Substitutions in a minibinder against a bacterial XRE family transcriptional regulator

The starting design is a helical minibinder of 91 residues that lays its first two helices against a bacterial XRE family transcriptional regulator. All structures and binding changes here are computed predictions, not laboratory measurements.

Target: MAPPRKNIDLPLPVRRLLRKLGGDIRAARLRRRIPTQIMAERASMSRMTLHKAEKGDPGVSLGNYATILFVLGLHDGLGDIADVKNDPVGQDLEEENLPQRIRRPGKSSGKKAAS

Starting design: DMIDLMEDLLDDASVFLRRAMASSGEEKRQNFEFALSTVLLVIEDHRKYKAKVEKDGKMDPKGKKEALAGLKKIKKEIDKFIDAYIKAVNQ

The two are predicted to dock like this:
């Protein structure tokens, strides 16, 4: 087995997510009729870096991905990914730590068995 | 790597060419322009990378052979694209 050269060892779902993101970025660029050289210039990166991003390369920085999304006008959702409004597990954990309440039995997690 | 970059650029050029053939007016003209500028970039990248591979005394022989084979494939793809582009523009 040859050792990985530049590949970052990622969980399979993460690798697939990045590959999808890269493909979606390329599709969005092409829908907007932006050639690679113009996109790279607008995003202040080399054509090779943009190419790696469009392949979902995990070595491309989050800042570079965010900048690409900004140039495409698709960056707004990035700011909301970990927002508390999108984190029901975290909300439930914080509610369990409230001083007046220990836990609401089964109400917010009605799918769980009553223990 | 540079071969994958050139292949993806050729795919981009093909997208622009197909859109040019499916559109009219300024949109058609703009897509033809993008298709051409993209393949011209591939031609330049191909020439530069081929020179670099042939000049590089530190590249292992197997890697050099694979790079030259990839460059030959890219050359054929460029030629096919140019033929298709010329036919489309002359319609």

Helix 1 makes most of the contacts. At one end, binder M2, L5 and D8 meet the target helix bearing M48, H51 and K55. In the middle, binder D12 pairs with target R26 and R29, and farther along, binder F16 rests on target L30, R33 and P35. From helix 2, binder E27 and F34 reach the target loop around R33, while binder L41 and D45 meet target R47.

Step 1. D8L/D11N/L41V changes three binder residues: D8 hydrogen-bonds to target H51 and pairs with K55, D11 grazes target R26, and L41 lies against target Q37 and R47. With these in place, the binder is predicted to underperform the starting design by a wide margin. No reliable pose emerges. Removing two acids from beside a basic surface may hurt, as may shortening the leucine, but the effects cannot be separated.

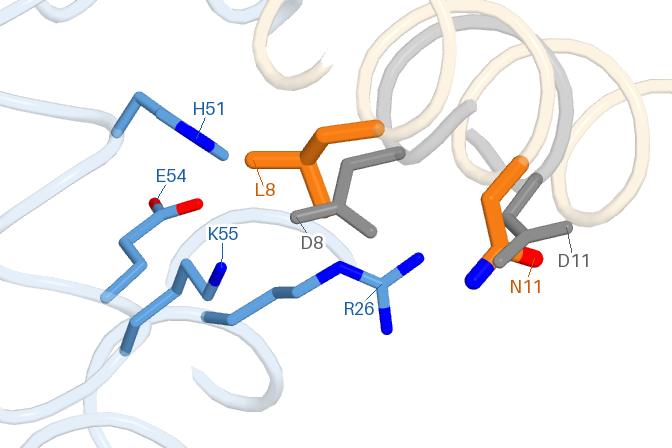
D8L and D11N near target R26, H51 and K55, with old side chains gray, new ones orange and target residues blue. In every panel, a dashed line is a polar contact in that particular model; the text goes by what most predictions agree on, which may be fewer bonds.

Step 2. L5F/E77L alters a leucine resting on target M48 and H51, and a helix 3 glutamate with no lasting target contact. The pair leaves the design a stronger predicted binder and is carried forward. F5 keeps both contacts and adds target R47, while binder M2 eases off target M48. The broader ring probably covers this patch better, though an indirect contribution from E77L is possible.

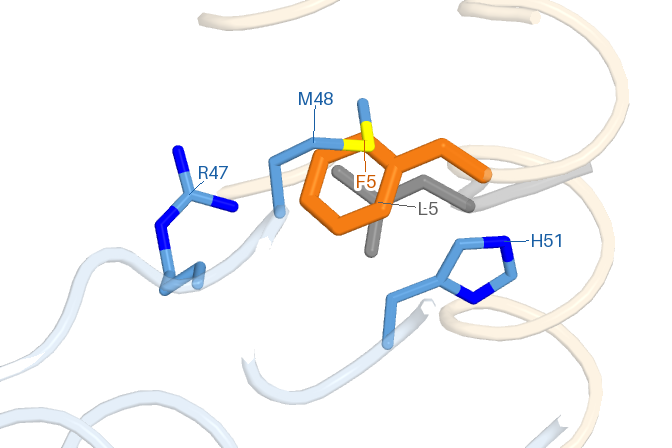
L5F beside target R47, M48 and H51.

Step 3. D4Q/F5L/D45L undoes the new phenylalanine and removes two acids: D4, which brushes target H51, and D45, which forms a salt bridge with target R47. The computed outcome for target engagement is a large loss, and the variant is dropped. Its placement is too uncertain to read contacts from. Giving up both the ring and an acid at target R47 is a plausible cause.

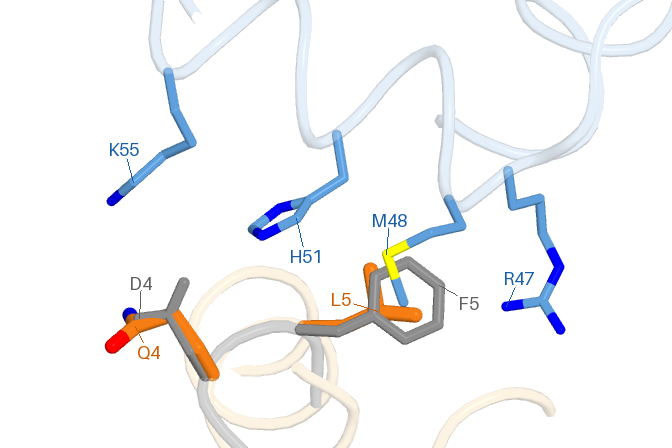
F5L and D4Q, laid onto the earlier design's pose, with target R47, M48, H51 and K55.

Step 4. D4W/D45K replaces the same two acids, one at the edge of target H51 and the other paired with target R47. Versus the best design so far, this variant is predicted to be much the weaker binder. It finds no dependable pose. A lysine facing arginine would turn attraction into repulsion, although the bulky tryptophan could also contribute.

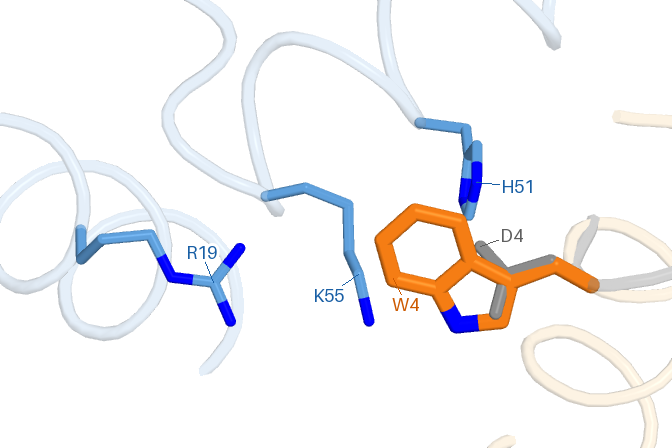
D4W, laid onto the earlier design's pose, with target R19, H51 and K55.

Step 5. M2I/F34G changes M2, now only skimming target M48, and F34, which lies on target R33 and P35. The verdict on predicted binding is that it worsens, so neither is kept. I2 remains marginal and G34 hardly reaches target P35, though binder D12 gains contact with target L30. Glycine may cost both loop coverage and stability in helix 2, but its effect is not isolated.

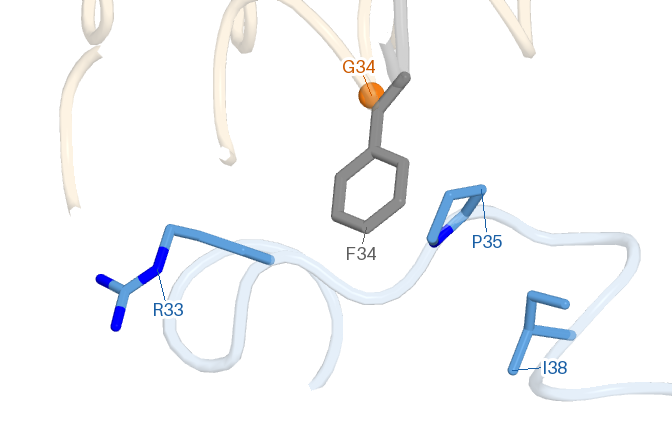
F34G beside target R33, P35 and I38.

Step 6. D8S/D12Y replaces the binder's partner for target H51 and K55, along with D12, which bridges target R26 and R29 and hydrogen-bonds to T36, close to the like charge of target E54. The modelled result is a far poorer binder than the best design so far. There is no trustworthy pose to inspect. The likeliest explanation is that a large, neutral tyrosine cannot stand in for a compact acid shared by two arginines.

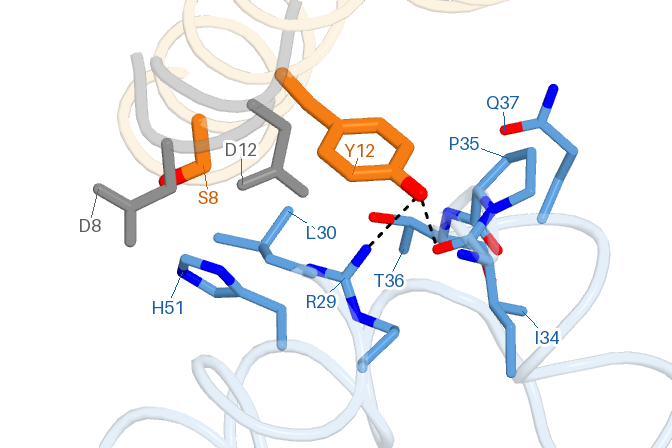
D12Y and D8S with target residues including R29, L30, T36 and H51.

Step 7. R19F/A84E changes binder R19, which leans on target L30 and hydrogen-bonds to its backbone, and A84, off the interface in helix 3. With both in place, the binder is predicted to outbind the best design so far by a large margin, and they are carried forward. F19 gives up the hydrogen bond but lies against both target L30 and R33, while E84 makes no lasting contact. An aromatic face suits leucine and arginine side chains, and both substitutions make the binder more negative toward a basic target, so packing and charge may each help.

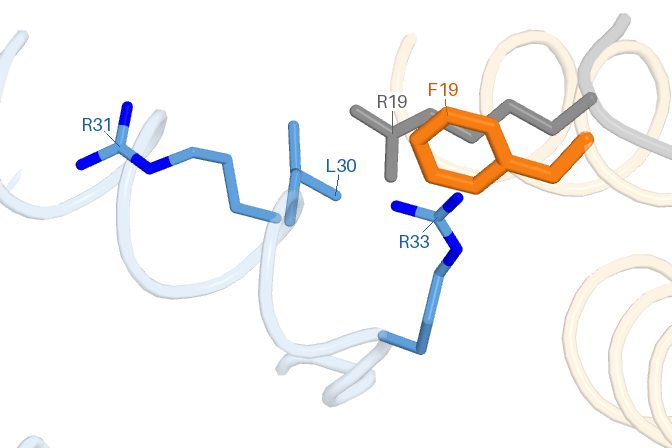
R19F beside target L30, R31 and R33.

Step 8. F5L/L9E/F19Q replaces the ring on target R47, M48 and H51, the leucine on target T36, and the ring on target L30 and R33. This leaves a much weaker predicted binder, which is set aside. L5 no longer reaches target R47, and Q19 holds only the backbone of target L30. E9 hydrogen-bonds to target T36 and pairs with R47, and some packing returns elsewhere, but these gains apparently cannot offset losing both rings.

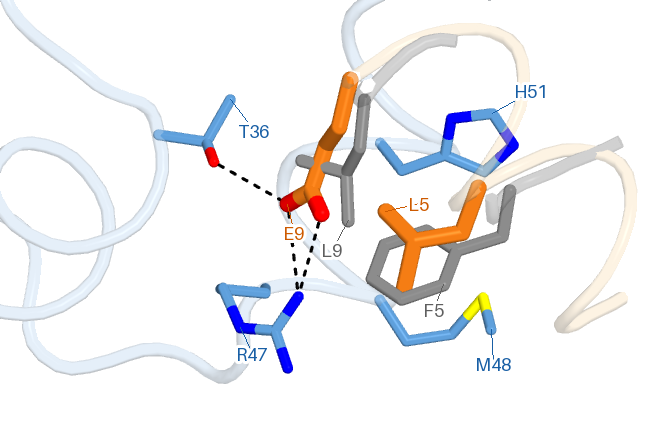
F5L and L9E with target T36, R47, M48 and H51.

Step 9. E26P/F34D alters two helix 2 residues: E26 has no persistent target contact, and F34 sits on target P35. The computed outcome for engagement is essentially no change, and the step 7 design stays. P26 remains off the interface, and D34 still touches target P35. The ring therefore seems dispensable in this setting, perhaps because an acid keeps some contact while suiting the nearby positive charge.

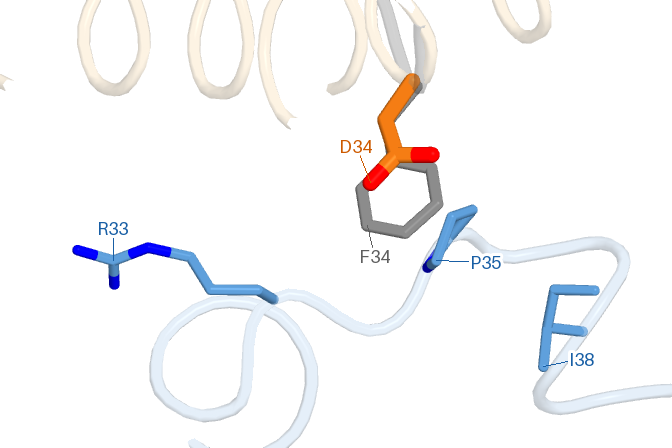
F34D beside target R33, P35 and I38.

Step 10. D8S/L9E/V15T runs along helix 1, where D8 engages target H51 and K55, L9 touches target T36, and V15 touches target L30. Versus the best design so far, this variant is predicted to be the stronger binder, and all three are kept. S8 retains the hydrogen bond to target H51 without the K55 salt bridge, and T15 stays on target L30. E9 preserves the packing on target T36, hydrogen-bonds to it and pairs with target R47. Binder F16 and F34 also pick up target I34 and I38, respectively. The glutamate's added polar contacts are an attractive explanation, though no variant tests it alone.

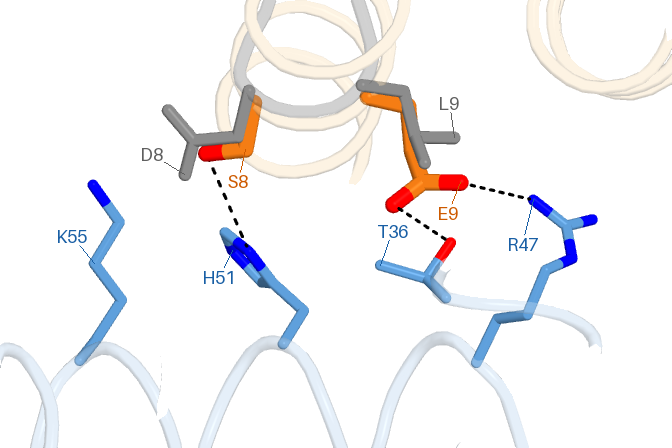
D8S and L9E with target T36, R47, H51 and K55.

Step 11. E9T/F19Q/M21Q changes the glutamate on target T36 and R47, the ring on target R33, and a methionine outside the interface. Predicted binding worsens, and the step 10 design stands. T9 only brushes target R47, and Q19 only brushes target L30, R31 and R33. Helix 2 gains contacts with target R33, but those with target I34 and I38 disappear. Threonine lacks glutamate's reach and charge, which probably adds to the cost of losing the ring.

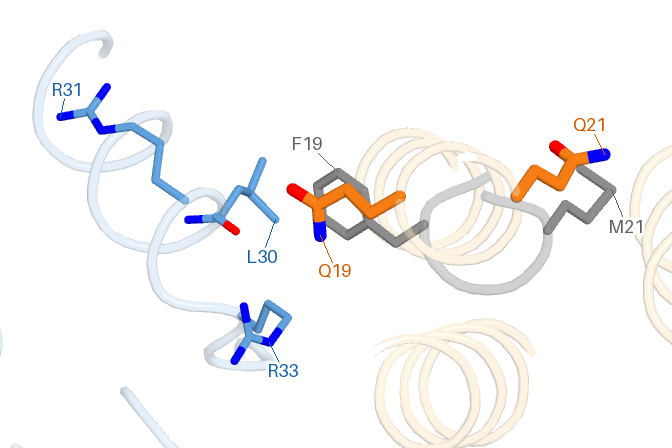
F19Q and M21Q with target L30, R31 and R33.

Step 12. E9S/F19Q again replaces the partners of target T36, R47 and R33, this time leaving binder M21 alone. The variant is expected to be a poorer binder than the best design so far. S9 makes no lasting contact, Q19 hydrogen-bonds to the backbone of target L30, and binder F16 leaves target I34. A loss without M21Q points to position 9, position 19 or both as the cause in the previous step too.

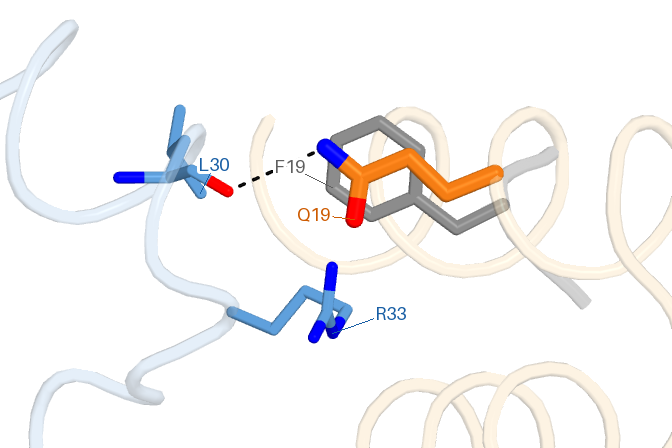
F19Q beside target L30 and R33.

Step 13. F5Y/S8Y/F16I changes F5 on target R47, M48 and H51, S8 on target H51, and F16, which spans target L30, R33, I34 and P35. With these in place, the binder is predicted to fall far short of the best design so far. Y5 keeps its packing and hydrogen-bonds to target R47, while Y8 touches target R26, T36 and H51 and hydrogen-bonds to E54. However, I16 reaches only target P35, and binder D12 loses its salt bridge to target R26 while gaining contacts with T36. The uncovered loop and broken charge pair plausibly outweigh all the additions.

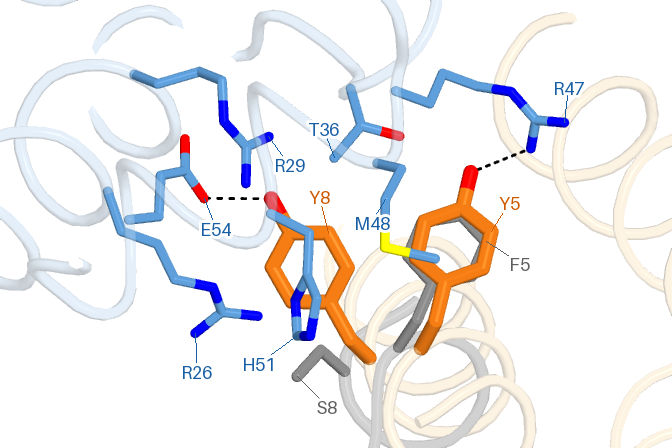
S8Y and F5Y with target residues including R26, T36, R47, H51 and E54.

Step 14. D12A/F34M replaces the acid bridging target R26 and R29 and the ring on target P35 and I38. The pair leaves the design a weaker predicted binder and is not kept. A12 merely grazes target R26 and L30, and M34 lies on target R33 and P35. Binder S8 picks up hydrogen bonding to target R26, but binder E9 and L41 lose their hold on target R47. The missing salt bridges probably matter most, though methionine may share the cost.

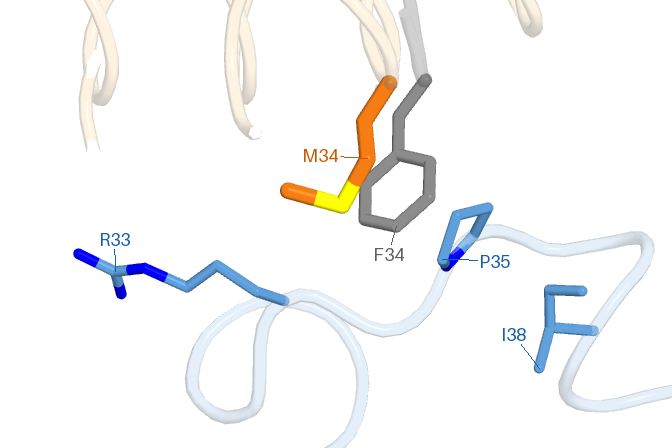
F34M beside target R33, P35 and I38.

Step 15. F19D/F34L exchanges two binder rings, one on target R33 and the other on target P35 and I38. The computed outcome for engagement is a loss. D19 finds no stable partner, and L34 rests on target R33 and P35. The salt bridge from binder E9 to target R47 also goes, along with some packing on target L30 and I34. Extra negative charge is apparently not enough, and position 19 may be better served by a broad packing surface.

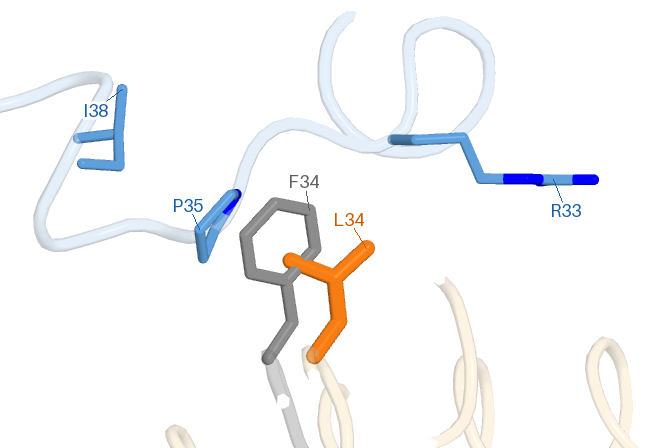
F34L beside target R33, P35 and I38.

Step 16. D12P/L41R changes the acid at target R26 and R29 and the leucine against target Q37 and R47. Versus the best design so far, this variant is predicted to bind far more weakly. No convincing pose is found. Proline removes the charge and probably distorts helix 1, while the new arginine could be repelled by target R47; either might be enough.

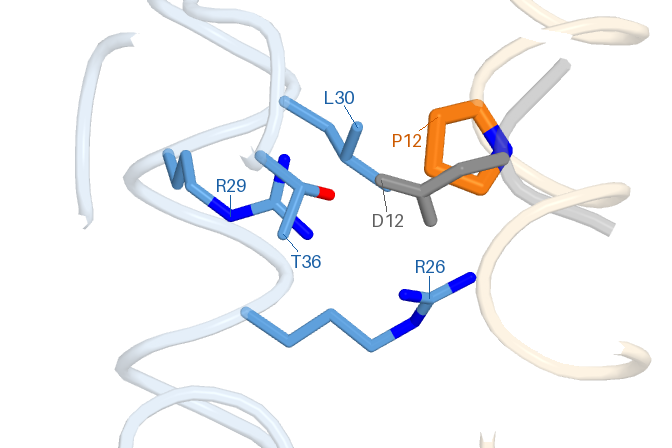
D12P with target R26, R29, L30 and T36.

Step 17. D4L/F16M alters D4, at the fringe of target H51, and F16, nestled among target L30, R33, I34 and P35. Modelled binding worsens, and neither is kept. L4 stays peripheral and M16 holds only target R33. Helix 2 gains contacts with target R33 and I34 but lets go of I38. As with isoleucine at position 16, the replacement covers less of the loop than the ring does, which likely explains the decline.

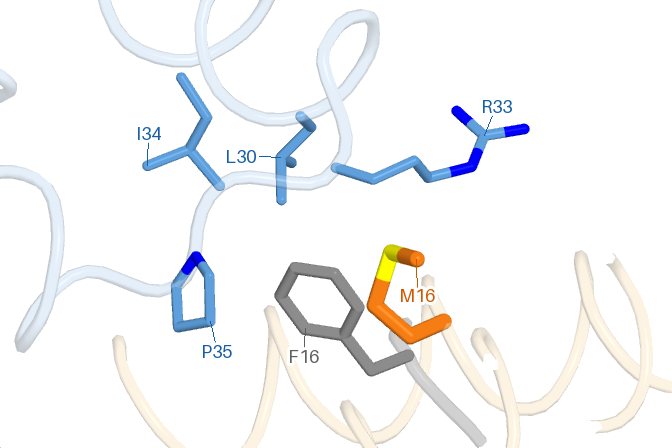
F16M beside target L30, R33, I34 and P35.

The best design overall is the one from step 10, carrying L5F/D8S/L9E/V15T/R19F/E77L/A84E. It is predicted to bind far better than the starting design, with a confidently modelled interface.

Final design: DMIDFMESELDDASTFLRFAMASSGEEKRQNFEFALSTVLLVIEDHRKYKAKVEKDGKMDPKGKKEALAGLKKIKKLIDKFIDEYIKAVNQ

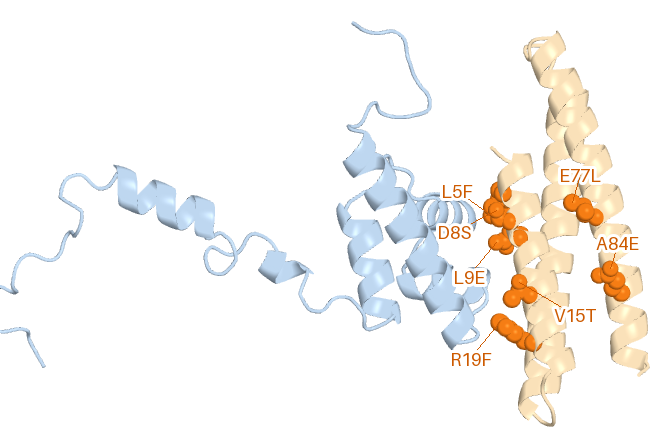
The whole final complex, with the target pale blue, the binder pale orange and side chains that differ from the start as orange spheres.

Against this target, the predictions favor a helix with acids in the middle of its binding face and aromatic rings toward both ends. Binder D12 pairs with target R26 and R29, supported by binder D11 at target R26, while binder E9 reaches target T36 and R47. Phenylalanine is favored at binder position 5 over target R47, M48 and H51, at 16 across target L30 and the R33 to P35 loop, and at 19 against target R33. Small polar residues are accommodated at binder positions 8 and 15. On helix 2, the predictions favor keeping L41 and D45 beside target R47, whereas position 34 appears to accept aspartate as well as phenylalanine.

The predictions disfavor replacing the helix 1 rings with aliphatic or polar side chains, removing acids that face target arginines, placing positive charge near target R47, and putting glycine or proline at helical contact positions. Because every substitution is tested alongside others, these preferences are inferences, best supported where several variants agree.